The chemical problem at this site was how to cover an oily patch of helix surface while accommodating the charged side chains and loop backbone around it. The target was a response regulatory domain-containing protein from Niabella, and the binder was a 93-residue minibinder. All structures and effects described here came from computation, and none from experiment.

Target sequence: MKKDVLIIEDDNDTGYLVAYVLKGAHYEVRRGASASDLEFELSAKLPDVILLDIMLPDGNGIDLCRKIKKSKLTSHIPVIIMSAHQSGNLEAARADGFINKTFRIMEVIASVKRVC

Starting binder sequence: SPNFTEEEKKLIEKYKKEGLDVLADLTAILVEYLENKSFSEESKELFKKLEKEFEELEEKSKNIDDRSLKMIVQNTKNGIKEVKEYMEKIAKQ

Modelled complex:
């Protein structure tokens, strides 16, 4: 059974690229563009991993990661922060991993495989 | 862009999908490498096909001023280079 990856990223081009890389790596992929989409997708079905952009139109991905980790319903779900900055800040709220948006394919695959 | 006809928009979406499909196949090759620490003959043959498909896509799309298409083509090109780097590294061992 394929692992389910939820990608929350408001930049459509970046979201498509990461989704197609993960599809090629044999993951099932769901996409959302906002904090509201994250809430909706979590209420519909819990994913095996969340890739979460820091900058969203209706929220901050770091704060959302903290909220995910505090809830008994979702705290078990690994969260990988996506950022345009070179280094993921470790204050990225108990995140389980980090992907730079200027990524190599292997970095995306390895980051997801490490936490799933 | 706002200046594209409906036919041009459909062609742009087709090219985007072609690029994304190549990127997905490149990823599958790298996943095989991660699992086996080698490239199968099937993957080497696929990579040659993907290089040719990408060269055709790059040529077909080079004069199309669509930001999304340009980004997809550039990232797919980077993926070609990435797989080639791994294959060359193994060949030197």
């Amino acid at each position: 059974m394929k692992k389910d990856v939820l990608i929350i990223e408001d930049d459509n081009d970046t979201g498509y690229l990461v989704a197609y890389v993960l599809k090629g790596a044999h993951y099932e992929v769901r996409r959302g563009a906002s904090a509201s989409d994250l809430e909706f997708e979590l209420s519909a079905k819990l994913p095996d991993v969340i890739l979460l952009d820091i900058m969203l139109p209706d929220g901050n991905g770091i704060d959302l990661c903290r909220k995910i980790k505090k809830s008994k319903l979702t705290s078990h779900i690994p969260v990988i922060i996506m950022s345009a900055h070179q280094s993921g800040n470790l204050e990225a709220a108990r995140a389980d991993g980090f992907i730079n948006k200027t990524f190599r394919i292997m970095e995306v695959i390895a980051s997801v495989k490490r936490v799933c | 862009s706002p200046n594209f006809t409906e036919e041009e928009k459909k062609l742009i979406e087709k090219y985007k999908k072609e690029g994304l499909d190549v990127l997905a196949d490149l990823t599958a090759i790298l996943v095989e490498y991660l699992e086996n620490k080698s490239f199968s003959e099937e993957s080497k043959e696929l990579f040659k096909k993907l290089e040719k498909e990408f060269e055709e896509l790059e040529e077909k799309s080079k004069n199309i001023d669509d930001r999304s298409l340009k980004m997809i083509v550039q990232n797919t090109k980077n993926g070609i280079k990435e797989v080639k780097e791994y294959m060359e590294k193994i060949a030197k061992q």

In the starting model, binder helix 1 lay across target Y16, L17, Y20, V21, G24, A25, I105, M106 and I109. Helix 3 ran from target D13, past L17, to R104 and the helix beginning at I105. Each design put one binder mutation into the best sequence so far, called the parent.

The G79L variant looked like a far worse binder than the parent in the prediction. Glycine 79, in helix 3, had only grazed target I105. Leucine packed against it, but binder T27 and L30 lost their contacts with I105, and binder E82 lost its hydrogen bond to that residue's backbone. Salt bridges appeared elsewhere without compensating. The added bulk probably pushed the binder off its seat.

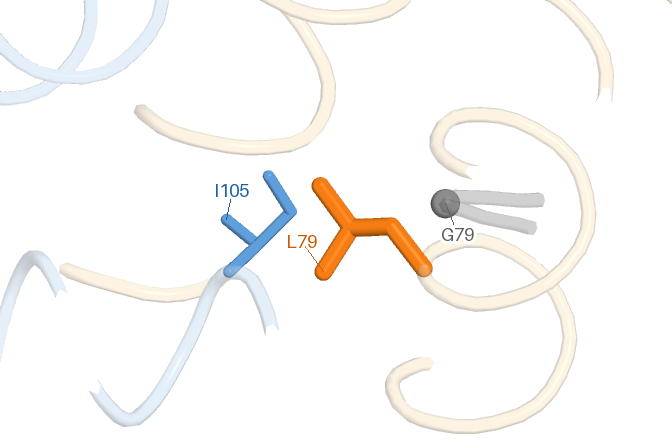
G79L beside target I105, with the old side chain in gray, the new one in orange and target residues in blue. Dashes in these pictures mark polar contacts in a single prediction; the text goes by what most predictions agree on, which may be fewer bonds.

L34V left the predicted hold on the target about where the parent had it. Leucine and valine both packed on target M106 from this helix 1 position, so the shorter hydrocarbon seemed sufficient. The parent was kept.

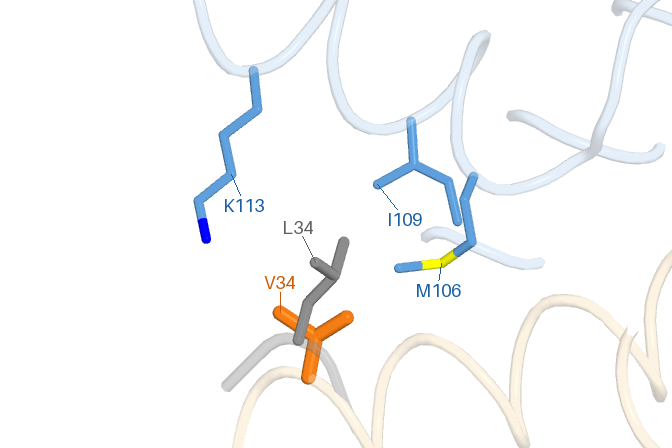
L34V with target M106, I109 and K113.

With T27N, predicted affinity fell far below the parent's. Threonine, in helix 1, had nestled among target V21, G24, A25, I105 and I109. The asparagine design gave no reliable docked structure, so its contacts were unknown. Plausibly, a polar amide was a poor replacement for a compact, methyl-bearing side chain in such nonpolar surroundings.

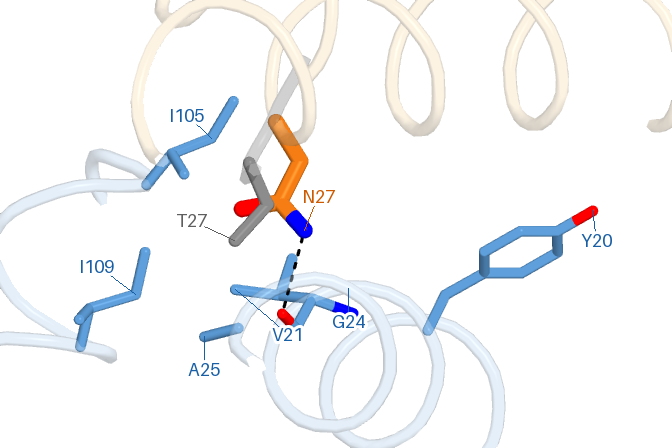
T27N with target Y20, V21, G24, A25, I105 and I109.

Incorporating L34F was predicted to reduce affinity. Phenylalanine kept leucine's contact with target M106 and also reached target K113. The contacts did not explain the loss, although a rigid ring may have been awkward to fit here.

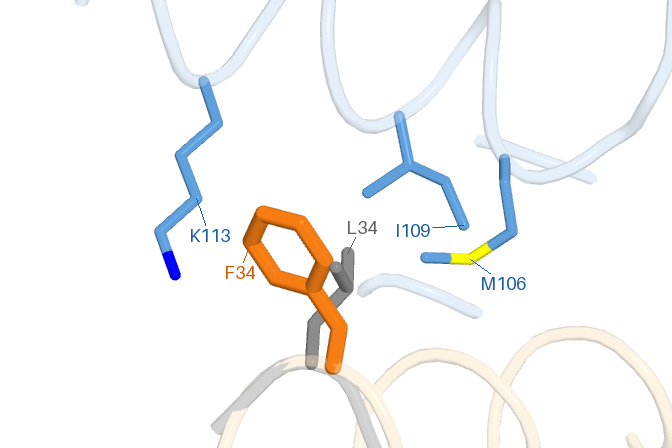
L34F with target M106, I109 and K113.

If G79R were made, the model suggested, binding would be severely compromised. Where glycine had sat just within reach of target I105, arginine brought length and charge, and the complex could not be modelled with confidence. Since both an oily and a charged replacement had failed, lack of room was the likeliest common cause.

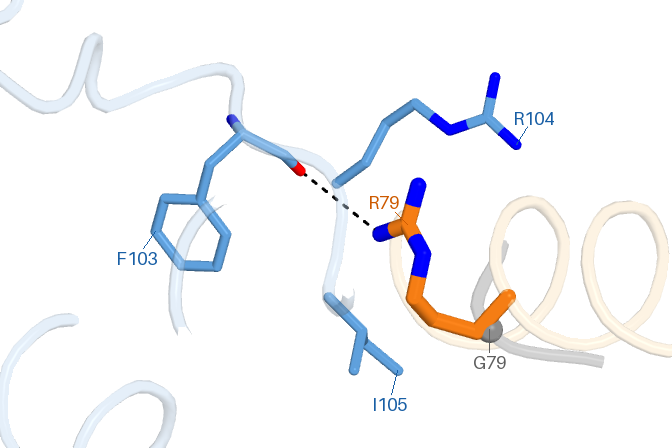
G79R with target F103, R104 and I105.

The sequence containing K16S was predicted to bind more tightly than the parent. Neither lysine nor serine at this helix 1 position touched the target consistently. Binder L34 gained contact with target A110, but the link to the mutation was unclear, and any benefit appeared indirect. K16S was carried forward.

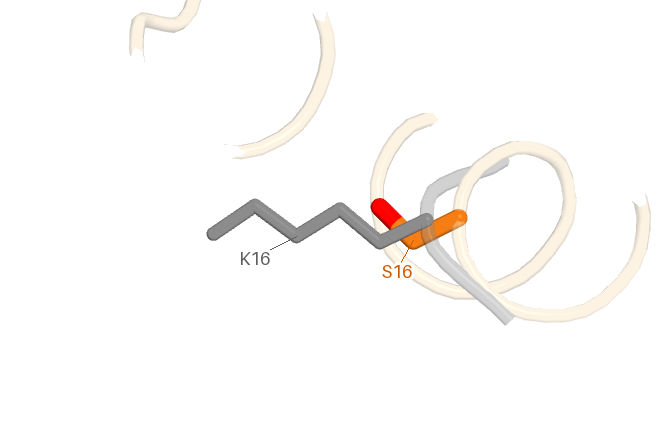
K16S, with no target residue close enough to be drawn.

The A24G variant looked like a better binder than its parent in the model. Alanine, in helix 1, had brushed target Y20 and G24, whereas glycine brushed only Y20. The backbone of binder L20 now hydrogen-bonded to target Y20, and binder L23 packed on that ring, although contacts with target T14, A25 and A110 were lost. Glycine usually costs helix stability, but removing the methyl may have let the tyrosine settle closer. A24G joined K16S in the parent.

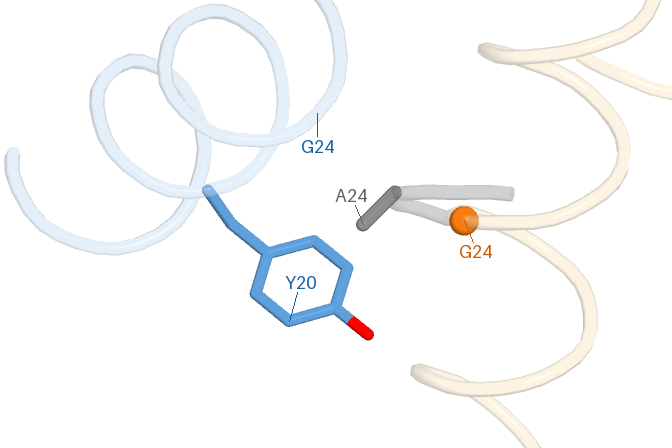
Binder A24G with target Y20 and G24.

L34E loosened the predicted hold on the target. Glutamate kept the contacts that leucine then made with target M106 and K113, and added a salt bridge to K113, while binder L23 lost target Y20. The ion pair may not have repaid the cost of placing a charge against methionine.

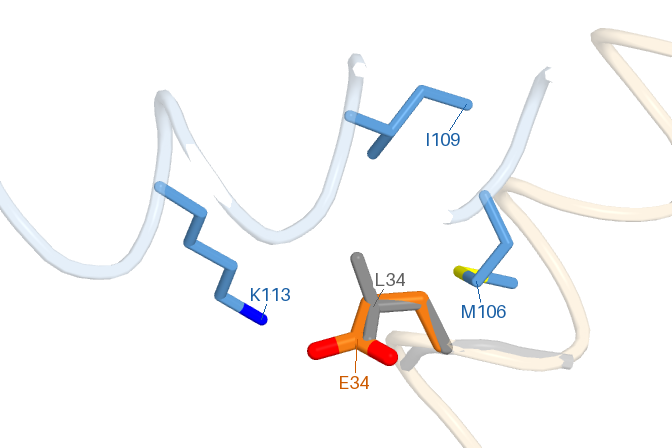
L34E with target M106, I109 and K113.

With M71F, computed affinity was lower than the parent's. Methionine, in helix 3, had packed on target D13 and L17, and phenylalanine added T14. Target Y20 gained a hydrogen bond from binder D21, but lost the one to the L20 backbone, along with the L23 packing. A stiff ring in place of a flexible chain may have shifted the whole binder.

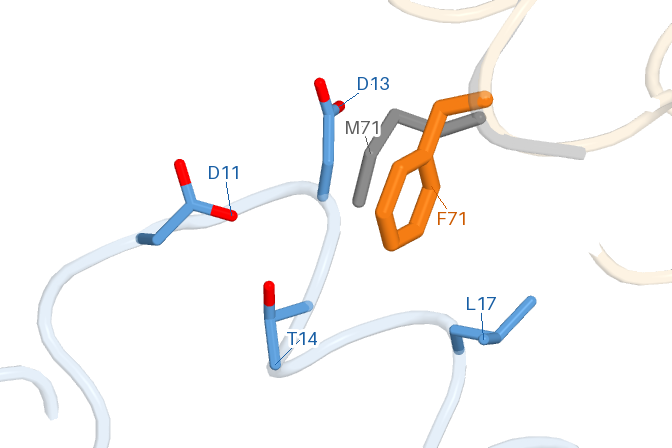
M71F with target D11, D13, T14 and L17.

Incorporating S68E was predicted to reduce affinity sharply. Serine, in helix 3, had hydrogen-bonded to target D13, while glutamate merely grazed target Y16. The L20 backbone bond and L23 packing at target Y20 also disappeared, despite new contacts with target A25 and I109. Replacing a small donor with an acid beside an aspartate probably traded attraction for repulsion.

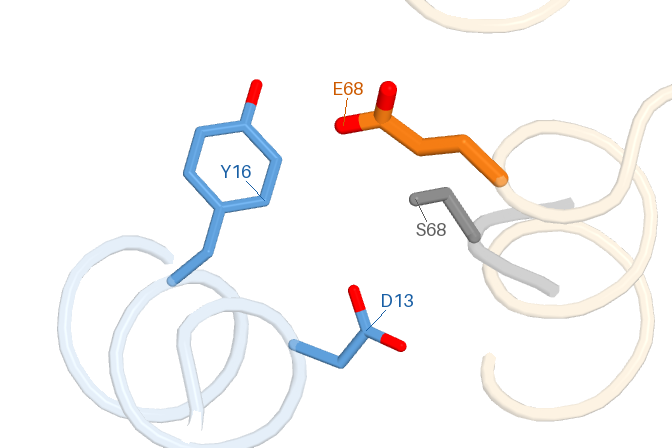
S68E with target D13 and Y16.

If N75L were made, binding would probably be improved, according to the model. Asparagine, in helix 3, had rested on target L17 and F103, and leucine extended that packing to I105. Binder N78 gained a hydrogen bond to the target F103 backbone and L34 regained target A110, though T27 lost target I105. A hydrocarbon likely suited this greasy cluster better than an amide did. N75L was added to the parent.

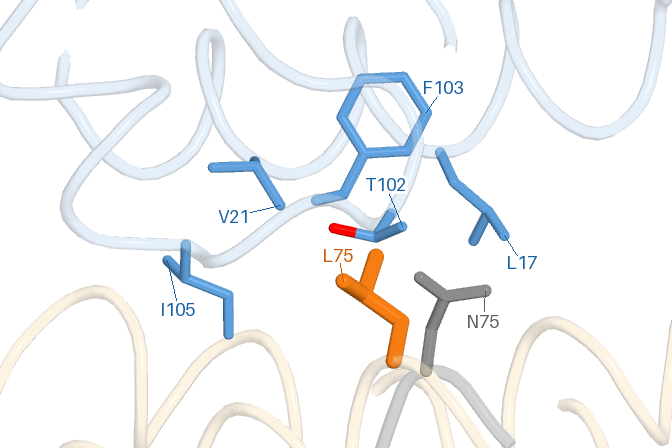
N75L with target L17, V21, T102, F103 and I105.

The sequence containing I72L bound about as tightly as the parent in the prediction. Both isomers packed on target L17 from helix 3, suggesting that the branch point mattered little. Isoleucine stayed.

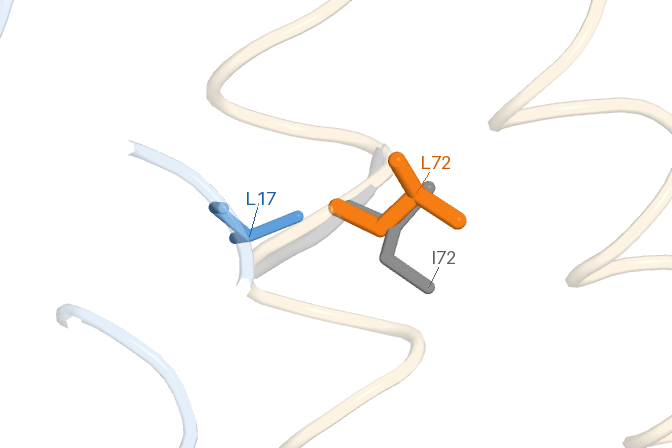
I72L with target L17.

The E82V variant was modelled as a far worse binder than the parent. Glutamate, in helix 3, had packed on target R104 and I105 and hydrogen-bonded to the backbone of I105 and M106. A helix's first turn exposes backbone NH groups that a carboxylate can cap. Valine touched R104 and M106 but could not supply that cap, which probably accounted for much of the loss. Binder L23 and L30 also lost target I105, and binder E85 came near the like-charged target E107.

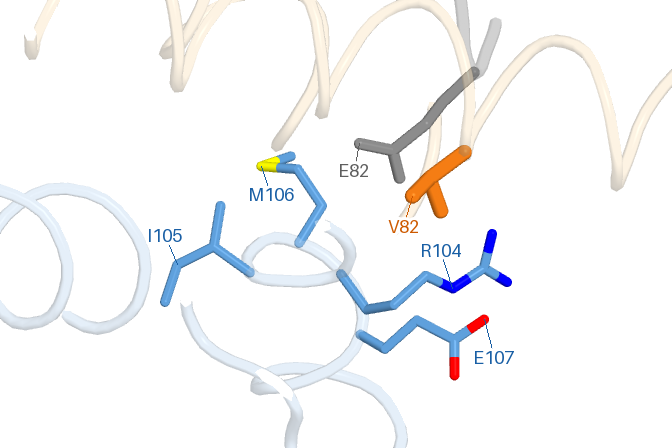
E82V with target R104, I105, M106 and E107.

L34Q left the computed hold essentially unchanged. Leucine by then touched target M106, I109, A110 and K113, while glutamine touched only M106, so the wider contacts seemed dispensable. Unlike glutamate, the similarly sized neutral amide was tolerated, which pointed to charge as the earlier difficulty. Leucine was retained.

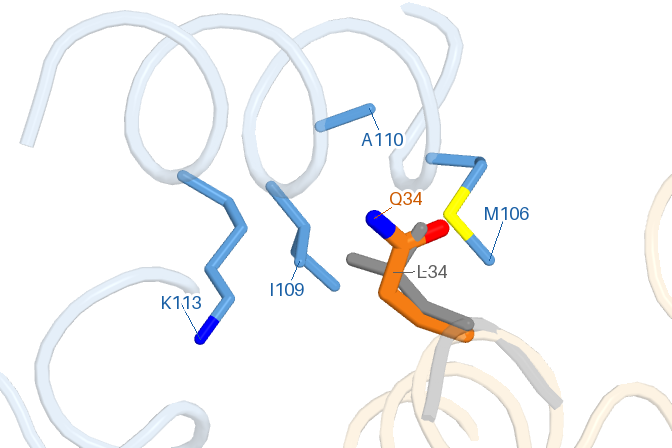
L34Q with target M106, I109, A110 and K113.

With E35D, predicted affinity was neither raised nor lowered appreciably. Glutamate, in helix 1, had hardly reached target K113, whereas aspartate formed a salt bridge with it. Water competes well for ion pairs at the rim of an interface, which might explain the absence of a gain. The mutation was not adopted.

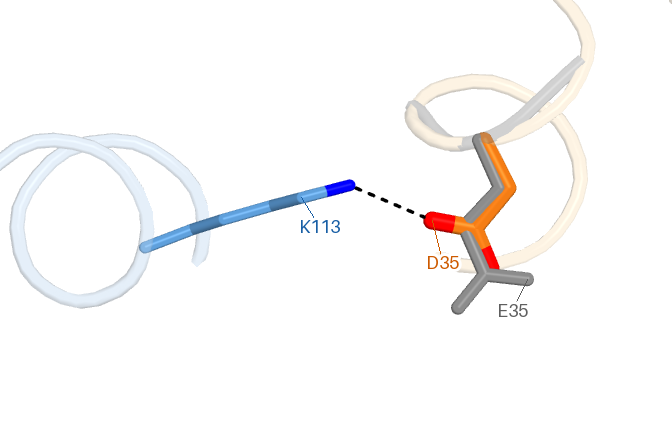
E35D with target K113.

Incorporating E85D was not expected to alter affinity much. Glutamate, in helix 3, had formed a salt bridge with target R104, and the shorter aspartate made no lasting target contact. That bridge apparently contributed little, and the parent stood.

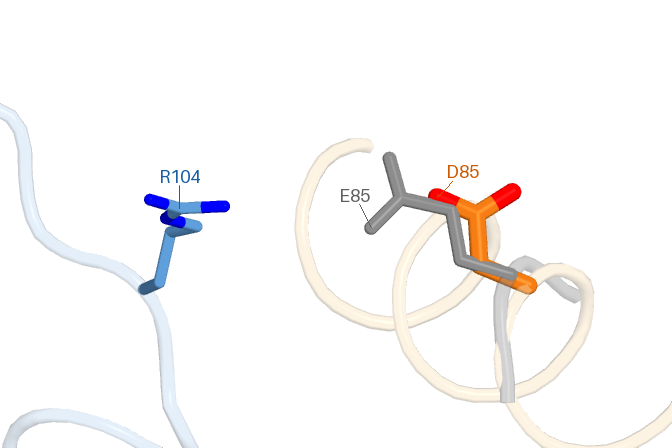
E85D with target R104.

If E82Q were made, binding would probably be compromised, the model indicated. Glutamine preserved the hydrogen bonds to the backbone of target I105 and M106 and the packing on R104, but packed on M106 in place of I105. Binder L34 also lost target A110. The penalty was milder than with valine, consistent with both the hydrogen bonds and the negative charge helping at this helix end.

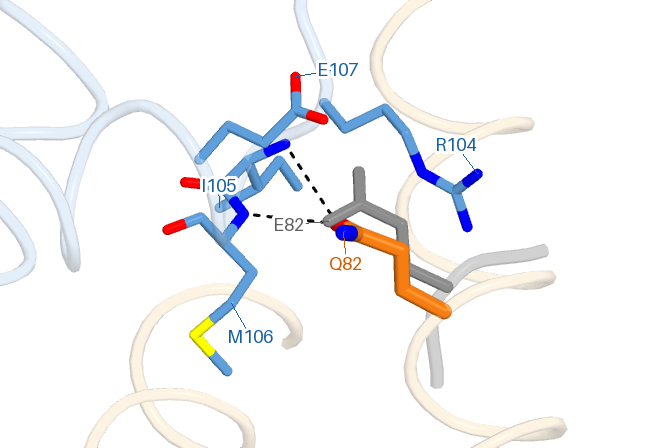
E82Q with target R104, I105, M106 and E107.

The sequence containing L23V was predicted to bind about as tightly as the parent. Leucine, in helix 1, had spanned target Y20, V21 and I105, while valine kept only Y20. Binder T27 picked up target A25 and I105, perhaps making up the difference. Leucine remained.

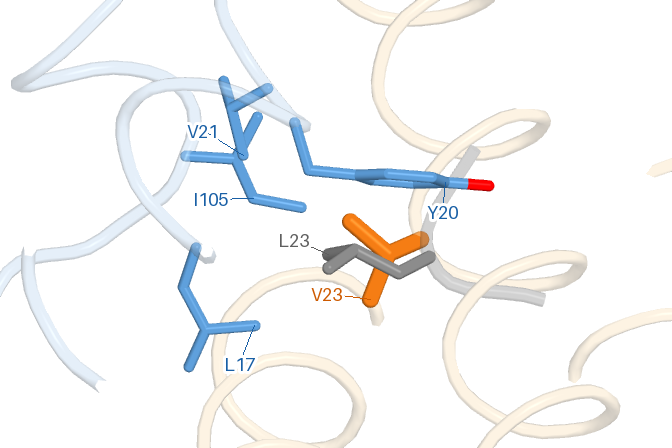
L23V with target L17, Y20, V21 and I105.

The E35Q variant looked like neither a better nor a worse binder in the prediction. Glutamate's faint contact with target K113 gave way to no persistent contact. Together with E35D, this suggested that pairing with the lysine from here hardly mattered, and the parent was kept.

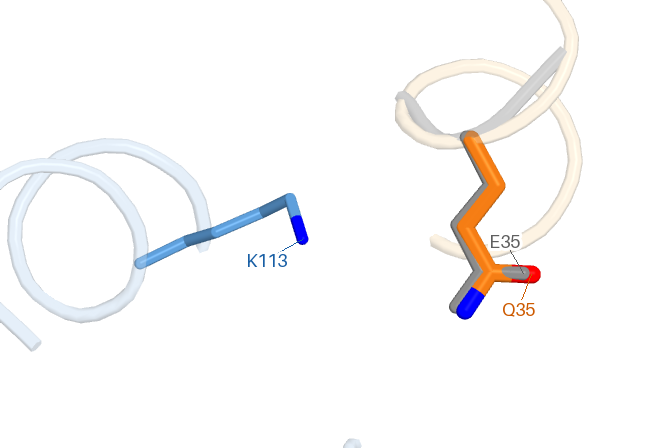
E35Q with target K113.

The best design overall carried K16S, A24G and N75L. It was predicted to bind far better than the starting sequence, with a confidently modelled interface.

Final binder sequence: SPNFTEEEKKLIEKYSKEGLDVLGDLTAILVEYLENKSFSEESKELFKKLEKEFEELEEKSKNIDDRSLKMIVQLTKNGIKEVKEYMEKIAKQ

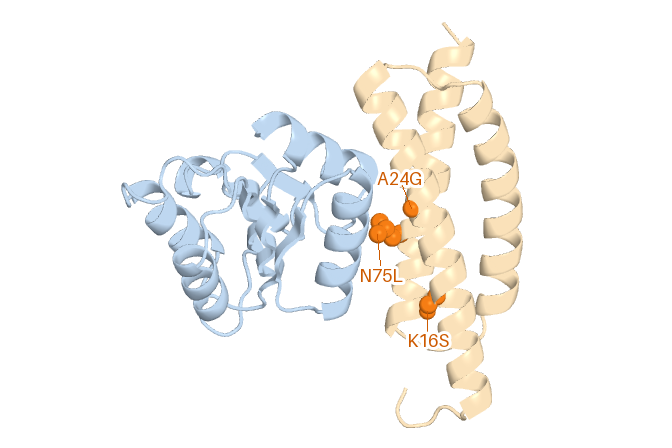
The whole final complex, with the target in pale blue, the binder in pale orange and the side chains that differ from the start as orange spheres.

The predictions favored a close, nonpolar center. Target L17, F103 and I105 were better served by leucine than by asparagine at binder position 75, with threonine preferred at 27 against target V21 and flexible methionine at 71 against L17. Glycine was favored at binder 79, facing target I105, and at 24, where it apparently let binder L20 and L23 engage target Y20. Serine at binder 16 helped for reasons the contacts did not reveal.

The polar groups that seemed to matter most were binder E82, capping the target backbone at I105 and M106, and binder S68, a small hydrogen-bond partner for target D13. Salt bridges from binder 35 and 85 to target K113 and R104 made little difference. Binder 23 and 72 accepted the alternative aliphatic residues tried, and 34 accepted leucine, valine or glutamine against target M106. The predictions argued against bulk at binder 79, asparagine at 27, phenylalanine at 34 or 71, glutamate at 34 or 68, and removing the carboxylate at 82.